Researcher: The target is a sequence from Chloroflexota hydroxymethylglutaryl-CoA reductase, possibly a single domain. Our binder is a nanobody, and both chains are numbered sequentially.

Target: MKIPGFILKRLYVKSSLRRVPGGFQFQLRNSLGSGYAKRVLPLKIDAFTVLPGKTSFEVDGKSTNFEDVDESTPFTLGMNKTTTIRCEYNDLSSGLHTIEMSFEVAGLGILSFNFSDFIE

Starting nanobody: EVQLVESGGGLVQAGGSLRLSCAASGRTFRIYAMGWFRQAPGKERTFVARIFLRVGVAYYADSVKGRFTISRDNAKNTVYLQMNSLKPEDTAIYYCAAASNNLFSGTYDYWGQGTQVTVSS

Modelled complex:
């Protein structure tokens, strides 16, 4: 079975999209089930715009760049863990944005979900 | 690791109802979805229903929509399949399955031994 994107959307922590020095961040909190992917793609915003900034995820104080994800260092979402996604992109305008996350899953291909929120 | 035990199968007349149960035991905390499959003699095992346990969202095969309902009792680590308006075509061994390995892959990695459902004309 392929898990629906609208279920994965529930990973997003409402109101966590915010500006930080050098860019912006948002959070995922996983109460759905443990997940692993061998690659994570650059973030997309507002349907088609690929964000060019360096992007990382942080879990339990350990940060990993998206570009460093592979089968030996997978993108992981552990049960009851909060993951902070940071993107070095300063040109995100204030207002409502839709952010898309995409992962490559071994044996399945690309899995994606999106969420929408405001950023000041 | 995880054991699944089905119960509630039996013989029923067409138009009747049955309720299947599947109790999960062992290391159940990683299970994110449970479902039902069925296999008629000489046929491949086919999907019937699934439920994503945390969010309570259910999916059904077209052949059972409106007649079957999957539900969960979180306190008992049990899922149910309420089968109404049964037809002879519903005759099969019904298997419970659980998915726990990788949320993103959606693979069922635990299976019960099955319970027979027989619907007579």
């Amino acid at each position: 079975m392929k898990i629906p994107g609208f279920i994965l959307k529930r990973l997003y922590v409402k109101s966590s999209l915010r500006r930080v020095p050098g860019g912006f961040q948002f959070q995922l909190r996983n109460s759905l089930g443990s997940g692993y992917a061998k690659r994570v793609l650059p973030l997309k915003i507002d349907a088609f715009t690929v964000l060019p900034g360096k992007t990382s995820f942080e879990v339990d104080g350990k940060s990993t760049n998206f570009e460093d994800v592979d089968e030996s260092t997978p993108f992981t979402l552990g049960m009851n863990k909060t993951t902070t996604i940071r993107c070095e992109y300063n040109d995100l305008s204030s207002g409502l944005h839709t952010i898309e996350m995409s992962f490559e899953v071994a044996g399945l291909g690309i899995l994606s979900f999106n969420f929408s929120d405001f950023i000041e | 690791e995880v054991q699944l035990v089905e119960s509630g199968g039996g013989l029923v007349q067409a138009g009747g109802s049955l309720r299947l149960s599947c109790a999960a035991s062992g290391r159940t905390f990683r299970i994110y979805a449970m479902g039902w499959f069925r296999q008629a003699p000489g046929k491949e095992r086919t999907f019937v229903a699934r439920i994503f346990l945390r969010v309570g969202v259910a999916y059904y095969a077209d052949s059972v929509k409106g007649r079957f309902t999957i539900s969960r009792d979180n306190a008992k680590n049990t899922v149910y399949l309420q089968m109404n308006s049964l037809k002879p075509e519903d005759t099969a061994i019904y298997y419970c399955a659980a998915a726990s390995n990788n949320l993103f892959s959606g693979t069922y990695d635990y299976w019960g031994q099955g319970t027979q459902v027989t619907v007579s004309s």

Where does it sit?

Modeller: Its CDR2 and CDR3 loops face a largely hydrophobic site formed by the target's N-terminal segment and helix, the loop around L32, and neighboring strands. Every structure here is a prediction, and so is every verdict on whether a substitution strengthens or weakens binding.

Researcher: With the starting design as the reference, what does V55K+F104L do?

Modeller: The calculation disfavors it. Binder V55 in CDR2 lies against target R10, while F104 in CDR3 nestles among target L8, Y36, L77, F103, L111 and others. The variant has no reliable pose. Lysine may be repelled by R10, and leucine may underfill the hydrophobic pocket.

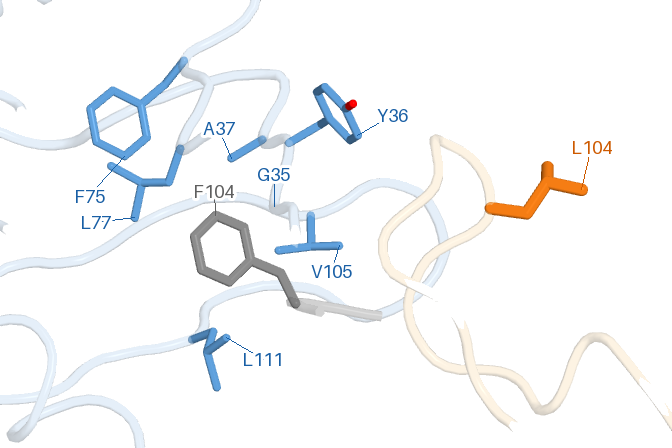
F104L overlaid on the earlier pose near target Y36, L77 and L111, with the old side chain gray, the new one orange and target residues blue. Each close-up shows one of several predicted models, with close polar atoms joined by dashes; the text follows the consensus of the predictions, so the two can differ.

Researcher: And V57E+N101R?

Modeller: The predicted effect is negative, with the placement uncertain. Binder V57 in CDR2 covers target F6 and I7, a greasy helix surface that probably suits a carboxylate poorly. N101 in CDR3 only grazes target S34 and Y36, so its contacts explain little.

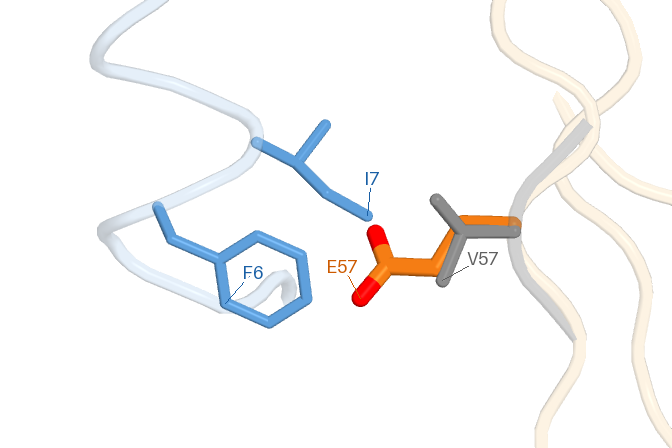
V57E overlaid on the earlier pose beside target F6 and I7.

Researcher: What about A99F+S105E?

Modeller: It is computed to be unfavorable. Both CDR3 residues make marginal contact, A99 with target M1 and S105 with target M1, V105 and L108. No dependable complex emerges, perhaps because the ring crowds this space or the charge sits badly among nonpolar neighbors.

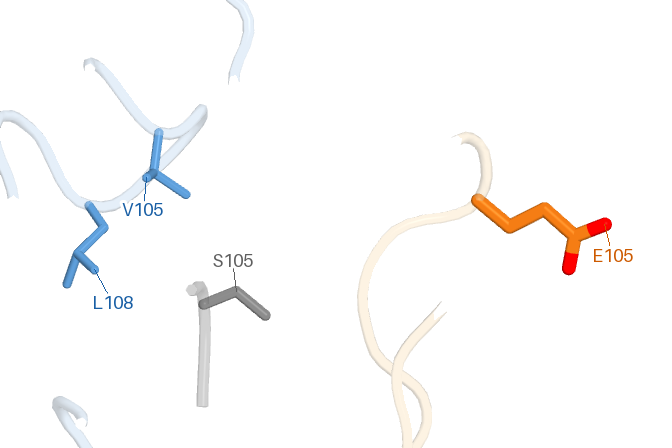
S105E overlaid on the earlier pose near target V105 and L108.

Researcher: How does Y32F+R54K fare?

Modeller: It is disfavored. Binder Y32 in CDR1 brushes target M1, L32 and G33, and R54 in CDR2 rests on target L32. Losing a hydroxyl and exchanging one positive group for another look mild, so the contacts hardly explain why the pose becomes uncertain.

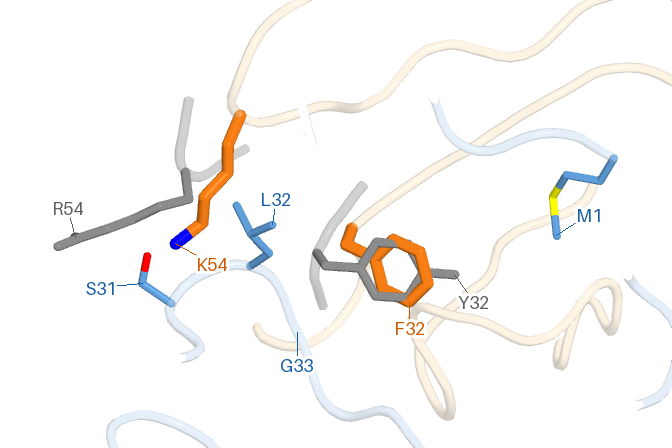
R54K and Y32F with target M1, S31, L32 and G33.

Researcher: And R54G+G106P?

Modeller: The predicted effect is negative, and there is no trustworthy pose. Glycine removes the side chain lying on target L32. Binder G106 in CDR3 forms a backbone-to-backbone hydrogen bond with target M1, which proline could disrupt because it is rigid and lacks an amide hydrogen.

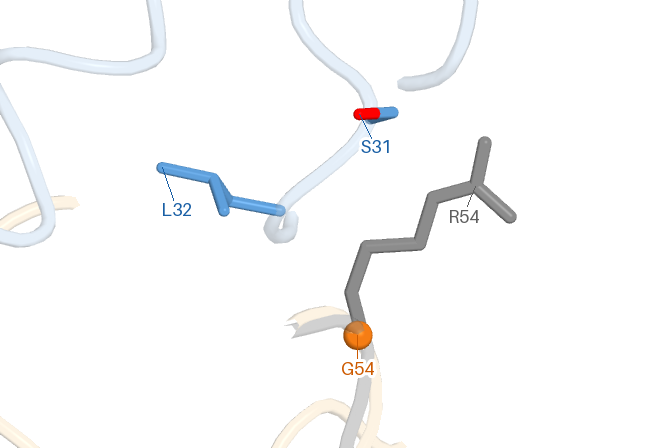
R54G overlaid on the earlier pose near target S31 and L32.

Researcher: What about R54S+G106D?

Modeller: The calculation favors it, and it becomes the reference. Binder S54 gives up arginine's packing on target L32 and just reaches target S31 and M79. D106 packs against target M1 in place of glycine's hydrogen bond.

The surroundings shift too. Binder Y32 gains target G33, framework F47 gains M1 and F52 gains L32, while binder R50, F52 and V55 lose target M1, P4 and R10 respectively. A smaller residue at 54 may let the loop resettle, but neither substitution is isolated.

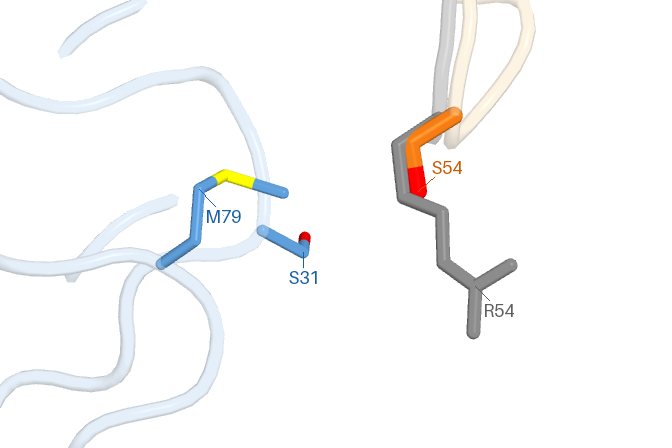
R54S near target S31 and M79, with the old binder overlaid on the new pose.

Researcher: From there, what does N101Y+N102I do?

Modeller: It is computed to be strongly unfavorable, with no reliable placement. Binder N101 is peripheral, but N102 lies along target G35 and Y36 and hydrogen-bonds to the Y36 backbone. Isoleucine's side chain cannot make that bond, a plausible cost alongside tyrosine's added bulk.

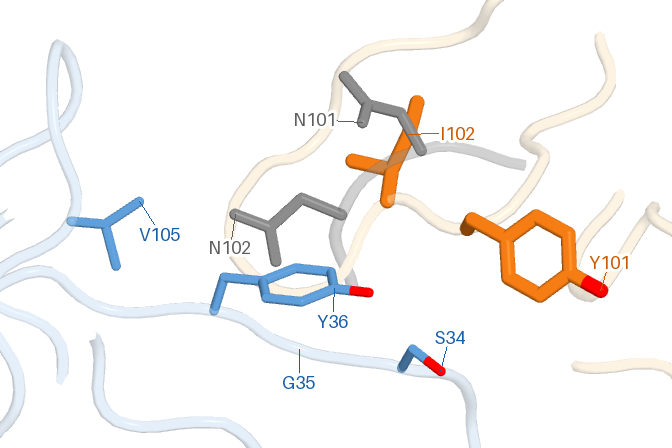
N102I and N101Y overlaid on the earlier pose near target S34, G35 and Y36.

Researcher: And Y59K+L103D?

Modeller: The calculation strongly disfavors it. Binder Y59 in CDR2 covers target P4, F6 and I7. L103 in CDR3 contacts target I3, L32 and G33 and pairs its backbone with S34. Putting charges on both nonpolar patches may be why no convincing pose remains.

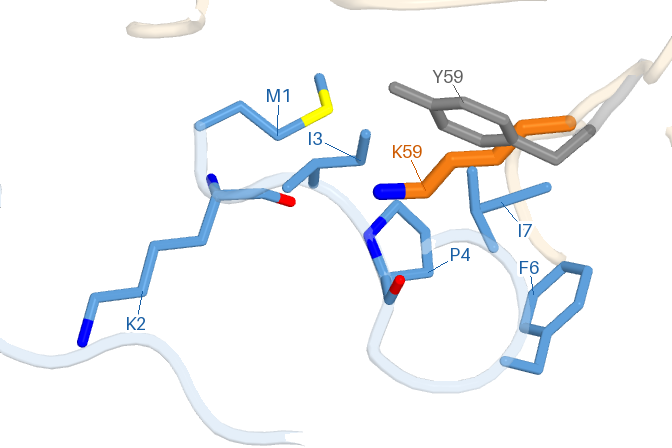
Y59K overlaid on the earlier pose beside target P4, F6 and I7.

Researcher: How about Y32F+N102S?

Modeller: The predicted effect is strongly negative, and the pose is uncertain. Binder Y32, now against target G33, loses its hydroxyl. Serine at 102 is polar but may be too short to reach the target Y36 backbone as asparagine does.

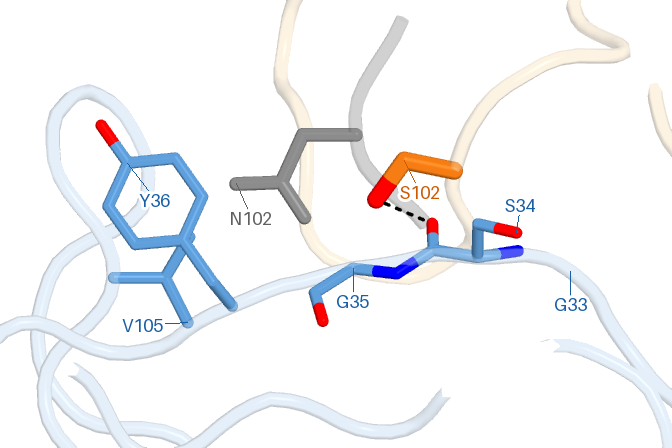
N102S with target S34, G35 and Y36.

Researcher: What does V57D+N102L give?

Modeller: A strongly disfavored design that cannot be placed reliably. In this reference, binder V57 touches target R10, so aspartate might seem a natural partner. Any such attraction fails to rescue the pair, in which leucine removes the amide that bonds to the target Y36 backbone.

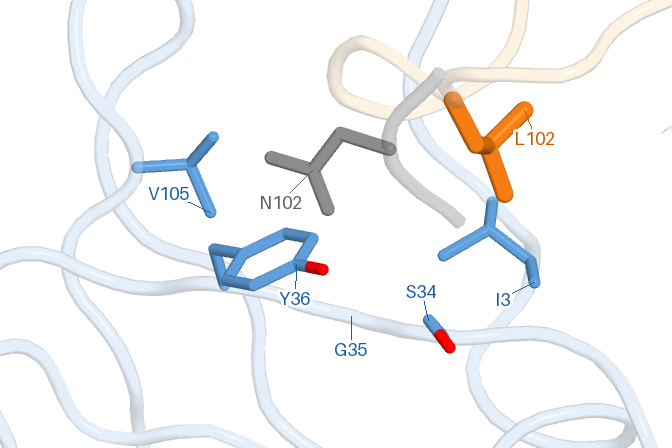
N102L overlaid on the earlier pose near target G35 and Y36.

Researcher: And F52L+Y59R?

Modeller: It is computed to be very unfavorable. Binder F52 in CDR2 spans target I3, I7 and L32, while Y59 covers target P4, F6 and I7. Both rings go, and the pose is unresolved. Arginine seems the poorer chemical match, though either substitution could contribute.

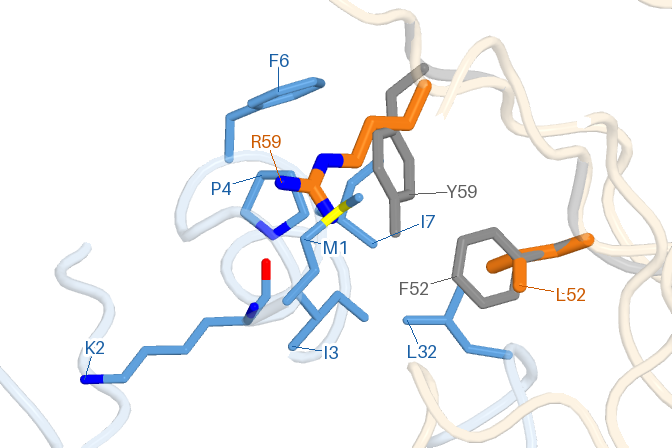
Y59R and F52L overlaid on the earlier pose near target I3, P4, F6, I7 and L32.

Researcher: What about N102D+D106P?

Modeller: The calculation disfavors it heavily and yields no dependable pose. Aspartate resembles asparagine in shape, but its side chain normally cannot donate a hydrogen bond, which the target Y36 backbone may require. Proline replaces binder D106 against target M1 and could distort CDR3.

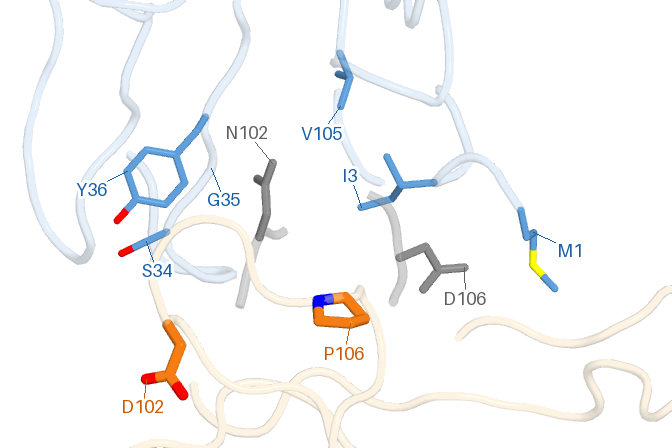
N102D and D106P overlaid on the earlier pose near target M1, G35 and Y36.

Researcher: How does Y32L+S54G do?

Modeller: The predicted effect is strongly negative. Binder Y32 lies on target G33, and S54 skims target S31 and M79. Such light contacts do not account for the pose becoming uncertain, although glycine might loosen CDR2.

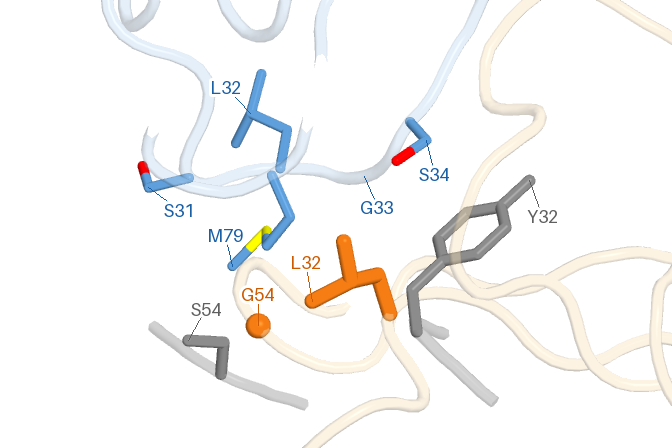
Y32L and S54G with target S31, L32, G33 and M79.

Researcher: And N101R+L103I?

Modeller: It is strongly favored by the calculation and becomes the reference. Binder R101 grazes target S34 and Y36 just as asparagine does. I103 keeps target L32, G33 and the backbone bond with S34, while trading packing on I3 for packing on S34. Binder Y32 gains packing and a hydrogen bond with target S34, and Y59 reaches target I3.

Isoleucine's β-branch may favor the extended backbone needed for this pairing, but the credit cannot be divided. N101R also appears in the disfavored design with V57E, so context matters.

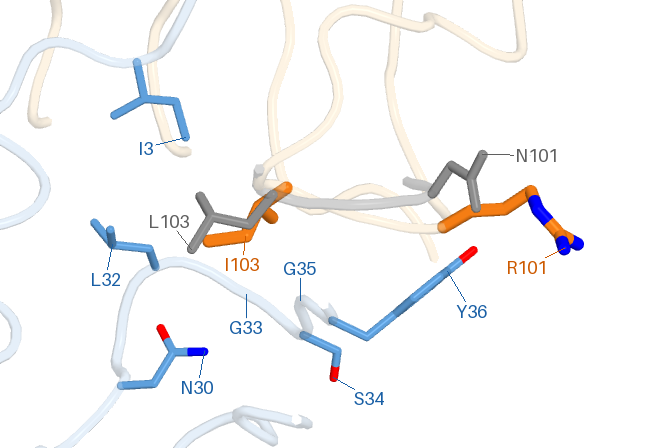
L103I and N101R with target L32, G33, S34 and Y36.

Researcher: What does Y59V+S105V do to that?

Modeller: It is computed to be strongly unfavorable, with no reliable pose. Binder Y59 now covers target I3, P4 and I7 and hydrogen-bonds to the M1 backbone. Valine is nonpolar but lacks tyrosine's reach and hydroxyl. Binder S105 only brushes target V105 and L108, leaving its role unclear.

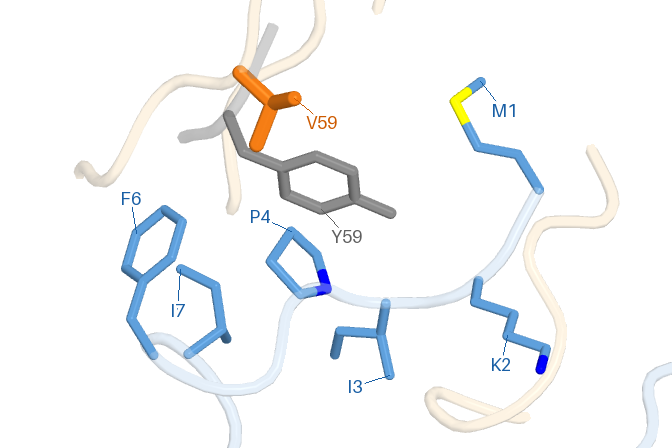
Y59V overlaid on the earlier pose near target M1, I3, P4 and I7.

Researcher: How about Y32N+F52I?

Modeller: The predicted effect is positive, so this becomes the reference. Binder N32 loses tyrosine's packing and hydrogen bond, keeping only a faint contact with target S34. I52 retains target L32 but releases I3 and I7. Meanwhile, binder S54 gains a hydrogen bond to the target L32 backbone, and D106 gains one to the M1 backbone.

These particular smaller residues may let their neighbors seat better. Size alone is no guide, since the designs containing Y32L or F52L are disfavored.

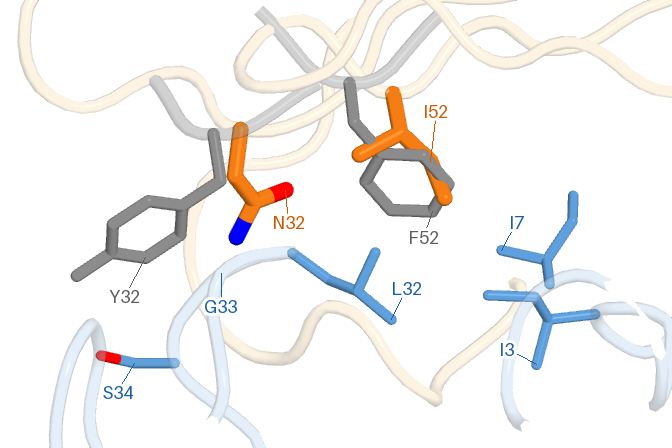
F52I and Y32N with target I3, I7, L32, G33 and S34.

Researcher: And I52T+I103L?

Modeller: The calculation strongly disfavors it, and the placement is uncertain. Both binder isoleucines touch target L32, and I103 also lines G33 and S34. Threonine brings a hydroxyl to a nonpolar contact. Leucine holds a pose at 103 in earlier references, so it may simply fit less well here.

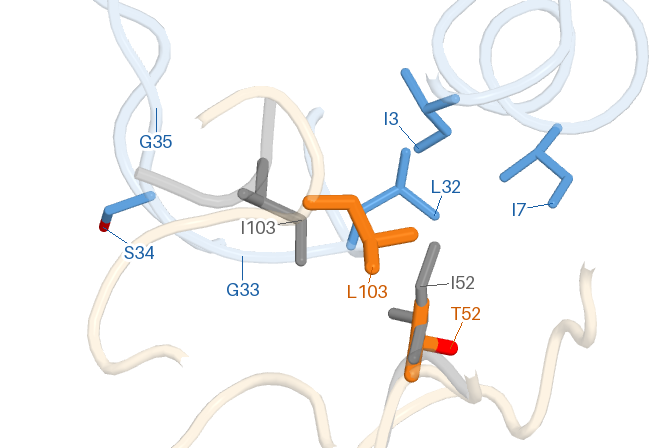
I103L and I52T overlaid on the earlier pose near target L32, G33 and S34.

Researcher: Which design comes out best overall?

Modeller: The one carrying Y32N+F52I+R54S+N101R+L103I+G106D. It is strongly favored over the start, and its interface is predicted with confidence.

Final nanobody: EVQLVESGGGLVQAGGSLRLSCAASGRTFRINAMGWFRQAPGKERTFVARIILSVGVAYYADSVKGRFTISRDNAKNTVYLQMNSLKPEDTAIYYCAAASRNIFSDTYDYWGQGTQVTVSS

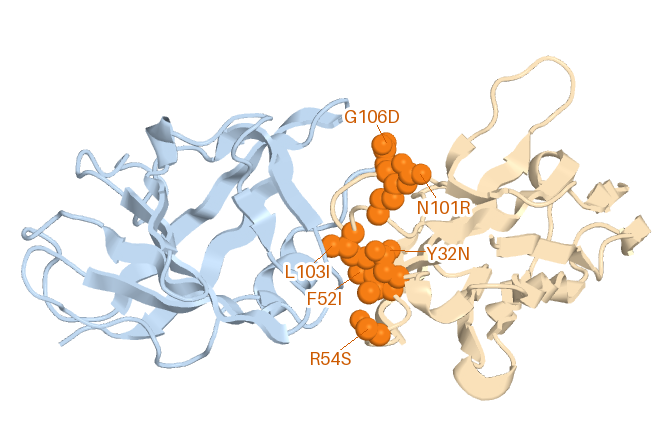
The whole final complex, with the target pale blue, the binder pale orange and side chains differing from the start as orange spheres.

Researcher: So what does this target want from a binder?

Modeller: The predictions favor a CDR3 with three complementary residues. F104 puts an aromatic ring among target L8, L11, Y36, L77, F103 and L111. N102 offers an amide to the target Y36 backbone, and I103 supplies a branched hydrophobe on target L32 while pairing its backbone with S34.

In CDR2, they favor nonpolar I52 on target L32, V57 against target I7 and R10, and tyrosine at 59 across the target's N-terminal segment. Small polar S54 bonds to the target S31 and L32 backbone. Target M1 is held by binder F47, Y59 and a hydrogen bond from D106.

The predictions argue against replacing binder N102 or Y59, shrinking F104, putting charges at 57 or 103, and using glycine at 54 or proline at 106. Because every substitution comes paired with another, these preferences are inferences from combinations.